# Side-chain swaps in a minibinder against a DUF3168 protein

The starting design was a 65-residue helical minibinder, modelled against the strands and neighbouring loops of a DUF3168 domain-containing protein from Pseudomonadota. All structures and binding effects described here were computed, and none was measured.

Target sequence: MTLAEIEAALEERLLAITPGIATAFENKTFTPVAGTEYQRINHLTNAPVDHAVTLDVTEDRGILQVSLFYPLDKGRVPAKSRAQLIRDQFKPPLTLTKGTGKVEILKTPSIGSGFPDGDRYMVPVSIYWRAFS

Starting design: SERDEQIEQIMVLFGMALAEGDLPGFERQLAKRARGLRLEDFSEFREFLSERNWRIFERIFRRVQ

Co-folded model of the target and the binder:
């Protein structure tokens, strides 16, 4: 399973949440609309670990970070409610598939404290995963 | 725990700073939030970071100590 396939599987699961919201992807132009919420996706991945017993097996680990950006002065509930939908979507036990590859969600997604960031109220959601290839 | 939440929030801010190219902003946030923490408290997150990104985090962390 390639890194691109891992990221695609995670993103496809995120985007399946109904209703959808505007989404800013890595290395893509995104122009926020004033007064409209959006989410930003960031992928953090480790260096792969080759297992000595099975030299052809590579373990990747990483974090899908979803940053929720909501209008200021509307309280915490709109963003935190969306964060809960994301947590529920990625709650273990969960294994995502892409072709013959599998991505395992390692723990219940973390929802961070909200804080102002520019003209928005930001709530982060962190999704921890591993994959063997 | 409140300590575990503090550690995770710092890592969220680090991930955002990497993506947005704002490591000076992260350093300012870390200086406020890292009181009472040691680098060893972040060992679990090292497994989720590249060697390059871990070295960046480590360097910044030591600067704010």
């Amino acid at each position: 399973m390639t890194l691109a396939e891992i990221e695609a599987a995670l993103e496809e699961r995120l985007l399946a949440i109904t209703p959808g919201i505007a989404t800013a992807f890595e290395n893509k132009t995104f122009t926020p609309v004033a007064g409209t919420e959006y989410q930003r996706i960031n992928h953090l991945t480790n260096a792969p670990v080759d297992h000595a017993v099975t030299l052809d097996v590579t373990e990747d680990r990483g974090i899908l970070q979803v940053s929720l950006f909501y209008p200021l002065d509307k309280g915490r509930v709109p963003a935190k409610s969306r964060a809960q939908l994301i947590r529920d979507q990625f709650k273990p036990p969960l294994t995502l598939t892409k072709g013959t590859g599998k991505v395992e969600i390692l723990k219940t997604p973390s929802i961070g404290s909200g804080f102002p960031d520019g003209d928005r109220y930001m709530v982060p959601v962190s999704i921890y995963w591993r994959a063997f290839s | 725990s409140e300590r575990d939440e503090q550690i995770e929030q710092i890592m969220v801010l680090f991930g955002m700073a990497l993506a947005e190219g704002d490591l000076p902003g992260f350093e300012r946030q870390l200086a406020k939030r890292a009181r009472g923490l040691r680098l060893e408290d972040f060992s679990e997150f090292r497994e989720f970071l590249s060697e390059r990104n871990w070295r960046i985090f480590e360097r910044i962390f030591r600067r704010v100590q």

On the binder's first helix, E8 reached target K107 and S110, while V12 and M16 rested against target P124 and M122, respectively. On the third helix, F45 met target Y128, E47 paired with target R61, and F48 lay in a patch around target I63. The following loop placed L49 against target L44. Each candidate was compared with the working design, the best one up to that point.

## E8L

Binder E8, which formed a salt bridge with target K107 and a hydrogen bond to S110, was swapped for leucine. The swap was predicted to weaken binding and was dropped. The candidate could not be placed reliably on the target. Leucine probably gave up the polar contacts without fitting well enough to compensate.

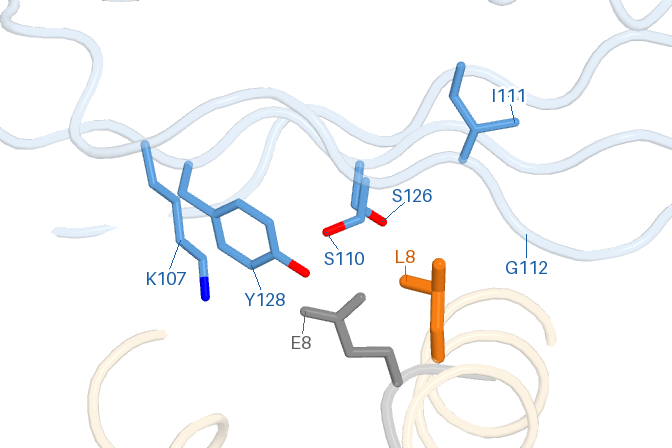
E8L near target K107, S110 and G112, with the old side chain gray, the new one orange and target residues blue. Throughout, dashed lines are the polar contacts of just the one model drawn; some don't hold up in repeat predictions, and the text doesn't count them.

## F48Q

Glutamine replaced binder F48, whose ring lay against target R61, G62, I63, L106 and Y128. Predicted binding fell sharply, so F48 stayed. No dependable binding arrangement emerged, plausibly because a polar amide is a poor substitute for a broad ring on this largely nonpolar patch.

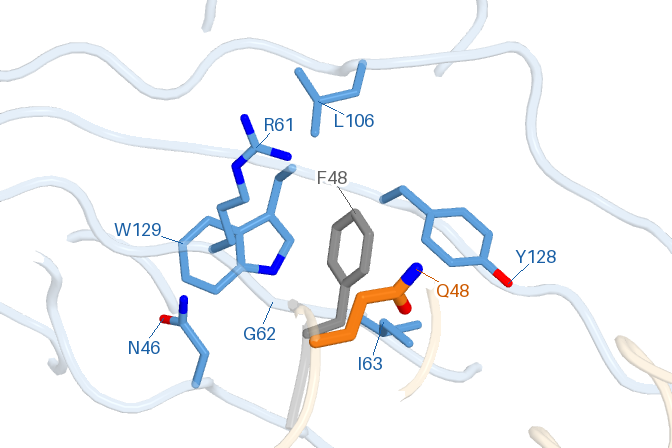
F48Q laid onto the earlier pose, among target R61, I63, L106 and Y128.

## E47D

Binder E47 made a salt bridge with target R61 and a backbone hydrogen bond to target N46. Shortening it to aspartate left predicted binding about the same, and glutamate was retained. D47 kept the hydrogen bond but lost the salt bridge, suggesting that this direct pairing was dispensable, at least while the side chain stayed acidic.

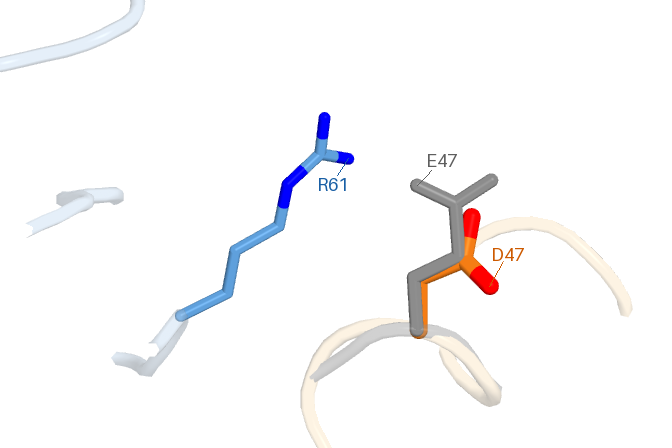
E47D beside target R61.

## F48N

This candidate put asparagine in place of binder F48, on the patch around target I63 and Y128. It was predicted to weaken binding greatly and was set aside. Its placement was uncertain, as with glutamine, and both results pointed to a need for nonpolar bulk here.

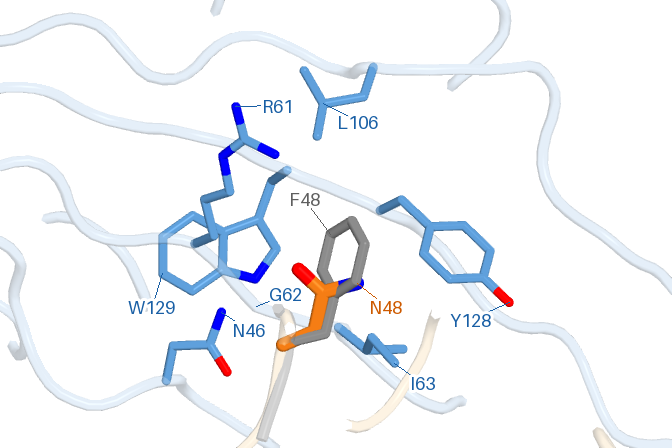
F48N among target R61, I63, L106 and Y128.

## L49S

Binder L49, the loop residue touching target L44, became serine. The swap made no appreciable difference to predicted binding and was not adopted. Serine found no lasting partner, and binder F45 lost contact with target Y128. Binder E5, however, gained contact with target S113, and binder E8 with target G112 and P124, which may have offset the losses.

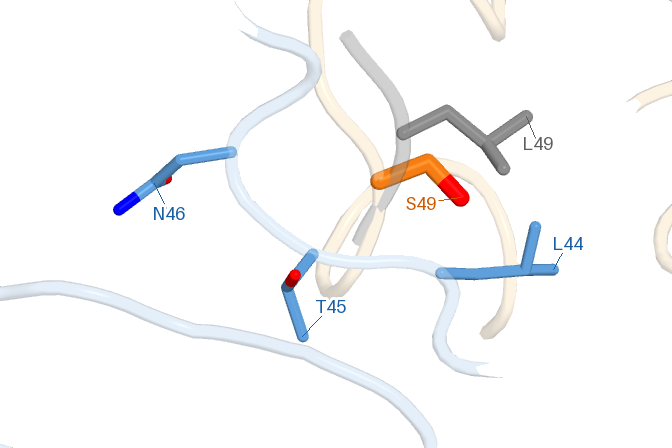
L49S beside target L44, T45 and N46.

## E47K

Lysine reversed the charge of binder E47, the salt-bridge partner of target R61. Binding was predicted to be much weaker, and the starting design stood. The model settled on no trustworthy pose; repulsion between lysine and the target arginine is a likely cause.

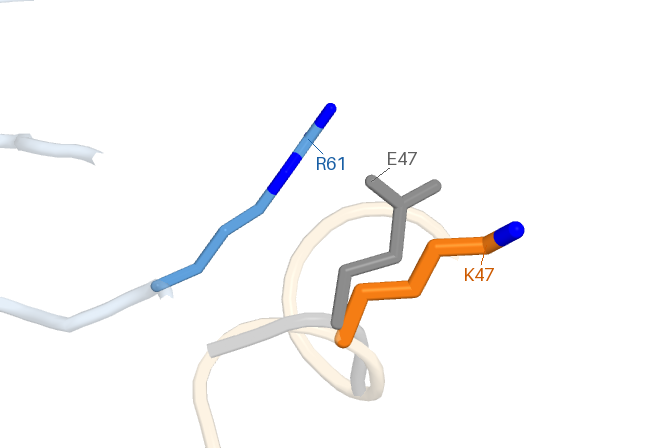
E47K laid onto the earlier pose, beside target R61.

## E8V

Valine replaced binder E8, removing the carboxylate that engaged target K107 and S110. The swap was predicted to strengthen binding greatly, and this candidate became the working design. V8 nestled against target S110 and G112. Nearby, binder E5 gained packing and a backbone-to-backbone hydrogen bond with target S113, whose backbone also bonded to binder Q9. Since leucine had done poorly, shape seemed to matter more than hydrophobicity alone: compact valine may have let the helix settle closer to this loop.

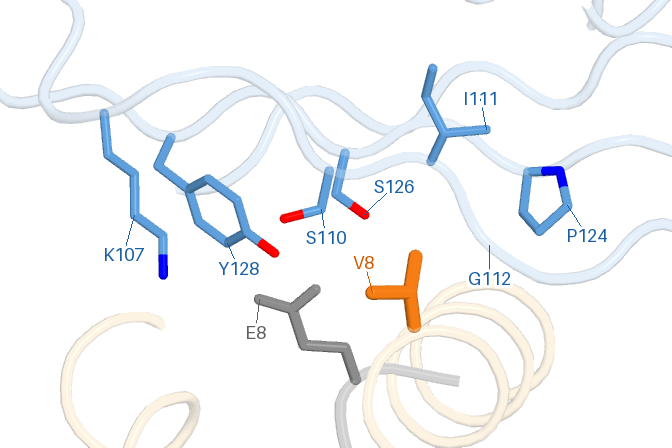
E8V near target K107, S110, G112 and P124.

## E47R

With V8 in place, arginine was substituted for binder E47, opposite target R61 and N46. A large loss of binding was predicted, and E47 was kept. The candidate had no reliable placement. With aspartate tolerated and both basic residues penalized, the likely problem was positive charge next to target R61.

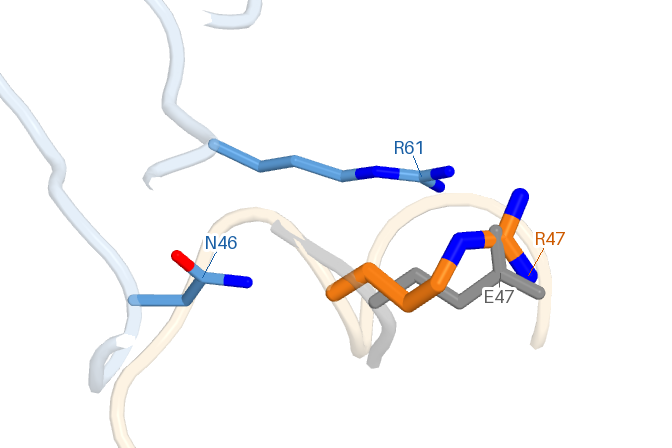
E47R laid onto the earlier pose, near target N46 and R61.

## G15T

Binder G15, in the first helix, only grazed target N42, L44 and Q65. Swapping it for threonine was predicted to weaken binding severely, so glycine remained. T15 touched target L44 and hydrogen-bonded to Q65 and S126, but the binder shifted and its E5 lost hold of target G112 and S113. The added bulk apparently displaced the helix, at a cost the new contacts did not repay.

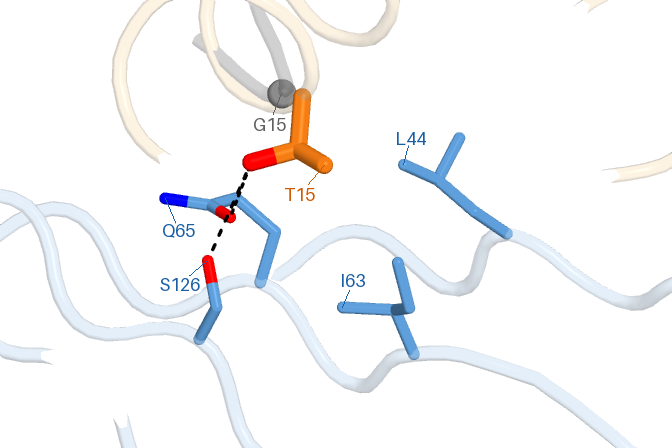
G15T near target L44, Q65 and S126, with the old binder laid onto the new pose.

## M11Y

Tyrosine took the place of binder M11, a first-helix residue with a backbone hydrogen bond to target Q65. Computed binding dropped steeply, and the swap was discarded. No well-defined complex was obtained. The rigid ring may not have fitted where flexible methionine did.

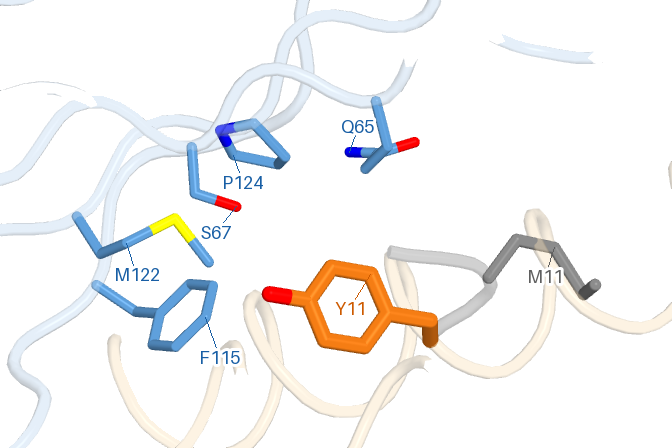
M11Y near target Q65, F115 and P124.

## M16K

Binder M16, which in the working design brushed target R40, N42, Q65, S67, F69 and M122, was changed to lysine. This was predicted to weaken binding, and methionine stayed. K16 kept faint contact with most of these residues but not S67 or M122. Such small differences explain little, though a positive charge near target R40 may have been unfavorable.

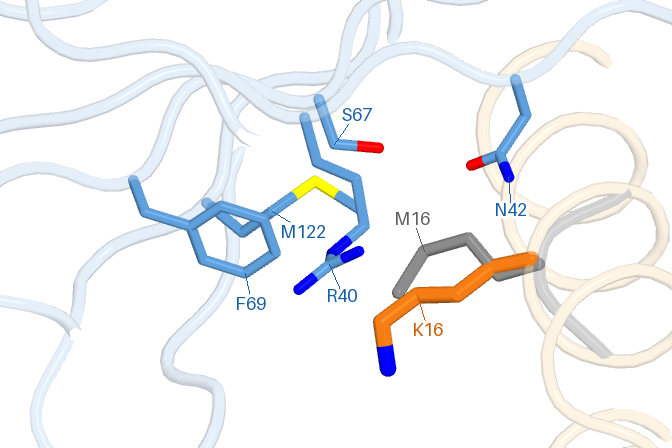
M16K near target R40, F69 and M122.

## L49I

Binder L49, resting against target L44, was swapped for its isomer isoleucine. The prediction was for stronger binding, and I49 joined V8 in the working design. I49 still met target L44, while binder V8 gained contact with target P124 and binder S50 lost its packing against target N46. Branching closer to the backbone may have suited the loop, although the contacts offer no clear explanation.

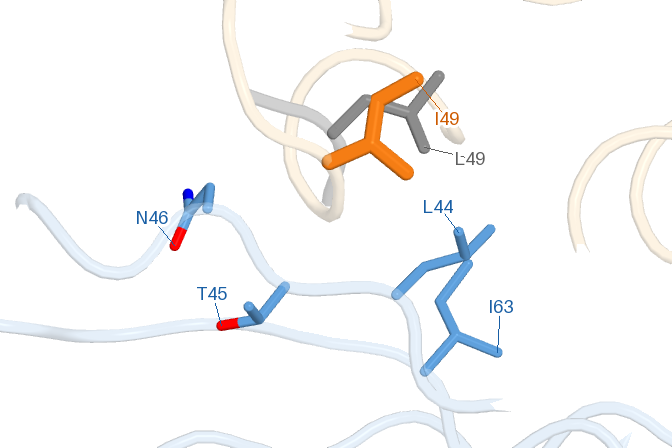
L49I beside target L44, N46 and I63.

## E20R

Arginine replaced binder E20, a first-helix residue in glancing contact with target R40. The swap was predicted to strengthen binding and was carried forward. R20 had no consistent target partner, and binder Q9 took over from V8 against target P124. These contacts do not account for the gain, which may have been indirect.

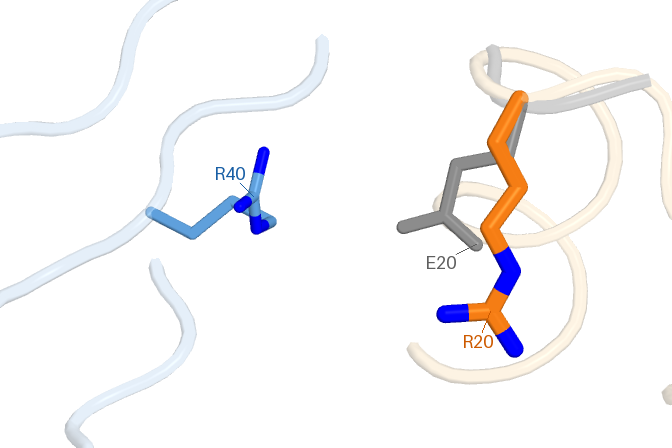
E20R near target R40.

## S50F

Binder S50, a loop residue whose backbone hydrogen-bonded to that of target T45, became phenylalanine. Predicted binding was far weaker, so serine was retained. F50 kept the bond and added packing against target T45, N46 and A47, leaving the loss unexplained by the contacts. One possibility is that the loop's shape depended on a small polar residue.

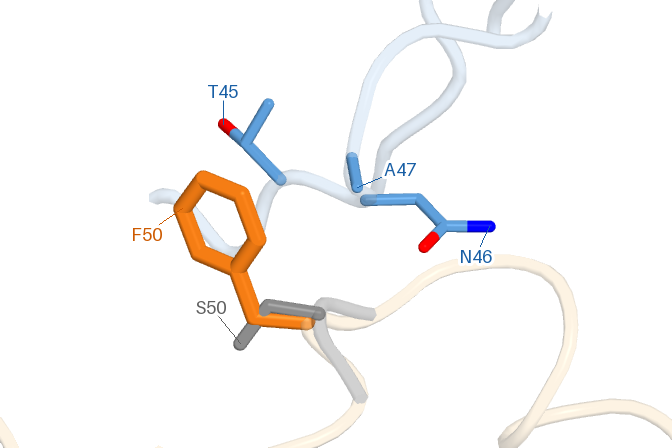
S50F beside target T45, N46 and A47.

## L13G

Glycine replaced binder L13, which leaned on target F115 from the first helix. The swap was predicted to weaken binding markedly and was rejected. The candidate's position on the target was left unresolved. Glycine probably both removed a hydrophobic contact and made the helix less stable.

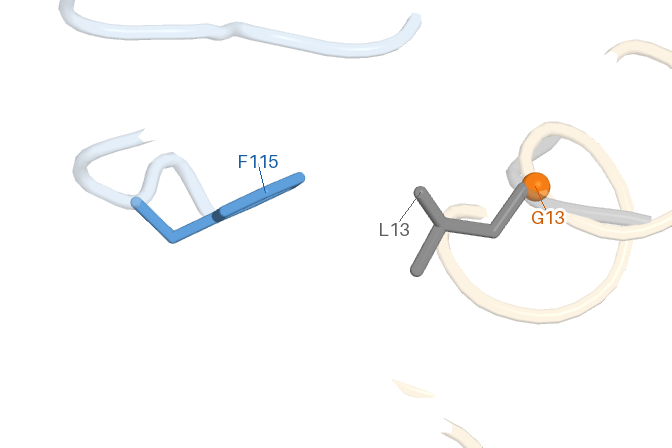
L13G laid onto the earlier pose, beside target F115.

## I49Q

Binder I49, in contact with target L44, was swapped for glutamine. Modelled binding suffered heavily, and isoleucine stayed. Q49 only skimmed target N46 and I63, the binder moved, and its E5 lost contact with target G112 and S113. Serine had been tolerated here in the starting design, so lost packing alone seems an insufficient reason; the longer polar side chain may have disturbed the pose.

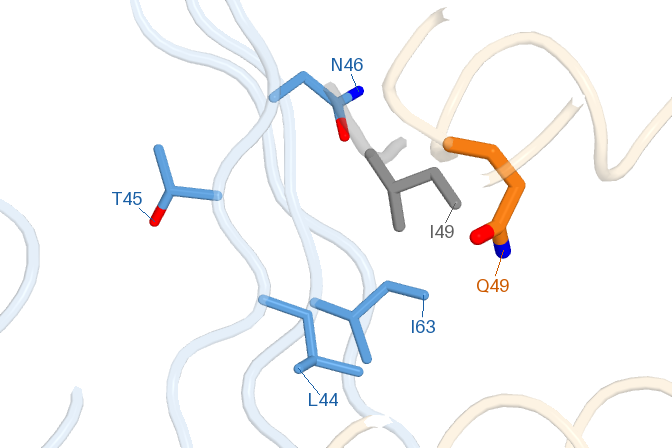
I49Q near target L44, N46 and I63.

## The design with E8V, E20R and L49I

The best design overall carried these three swaps. It was predicted to bind far more strongly than the start, and its interface was modelled with confidence.

Final design: SERDEQIVQIMVLFGMALARGDLPGFERQLAKRARGLRLEDFSEFREFISERNWRIFERIFRRVQ

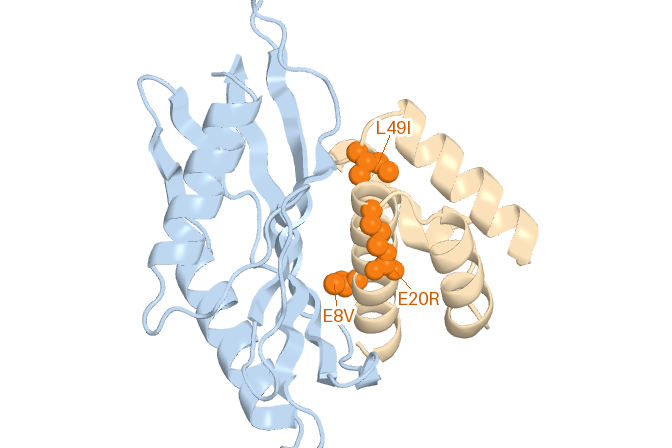
The whole final complex, with the target pale blue, the binder pale orange and the side chains changed by E8V, E20R and L49I as orange spheres.

## What this target wants from a binder

The predictions favored a close-fitting first helix. Compact valine at binder position 8 suited target S110 and G112, while binder E5 and Q9 hydrogen-bonded to target S113. Nonpolar V12 and L13 on the binder covered target P124 and F115. Glycine at 15 and methionine at 11 and 16 outperformed the single alternative tried at each, and arginine was preferred to glutamate at 20 for unclear reasons.

Around the third helix, they favored an acidic residue at binder position 47 facing target R61, phenylalanine at 48 against target I63, L106 and Y128, isoleucine at 49 against target L44, and serine at 50.

They argued against leucine at binder position 8, added bulk at 11, 15 or 50, glycine at 13, positive charge at 16 or 47, and amide side chains at 48 or 49. Extra local contacts, as at 15 and 50, were no guarantee of stronger predicted binding.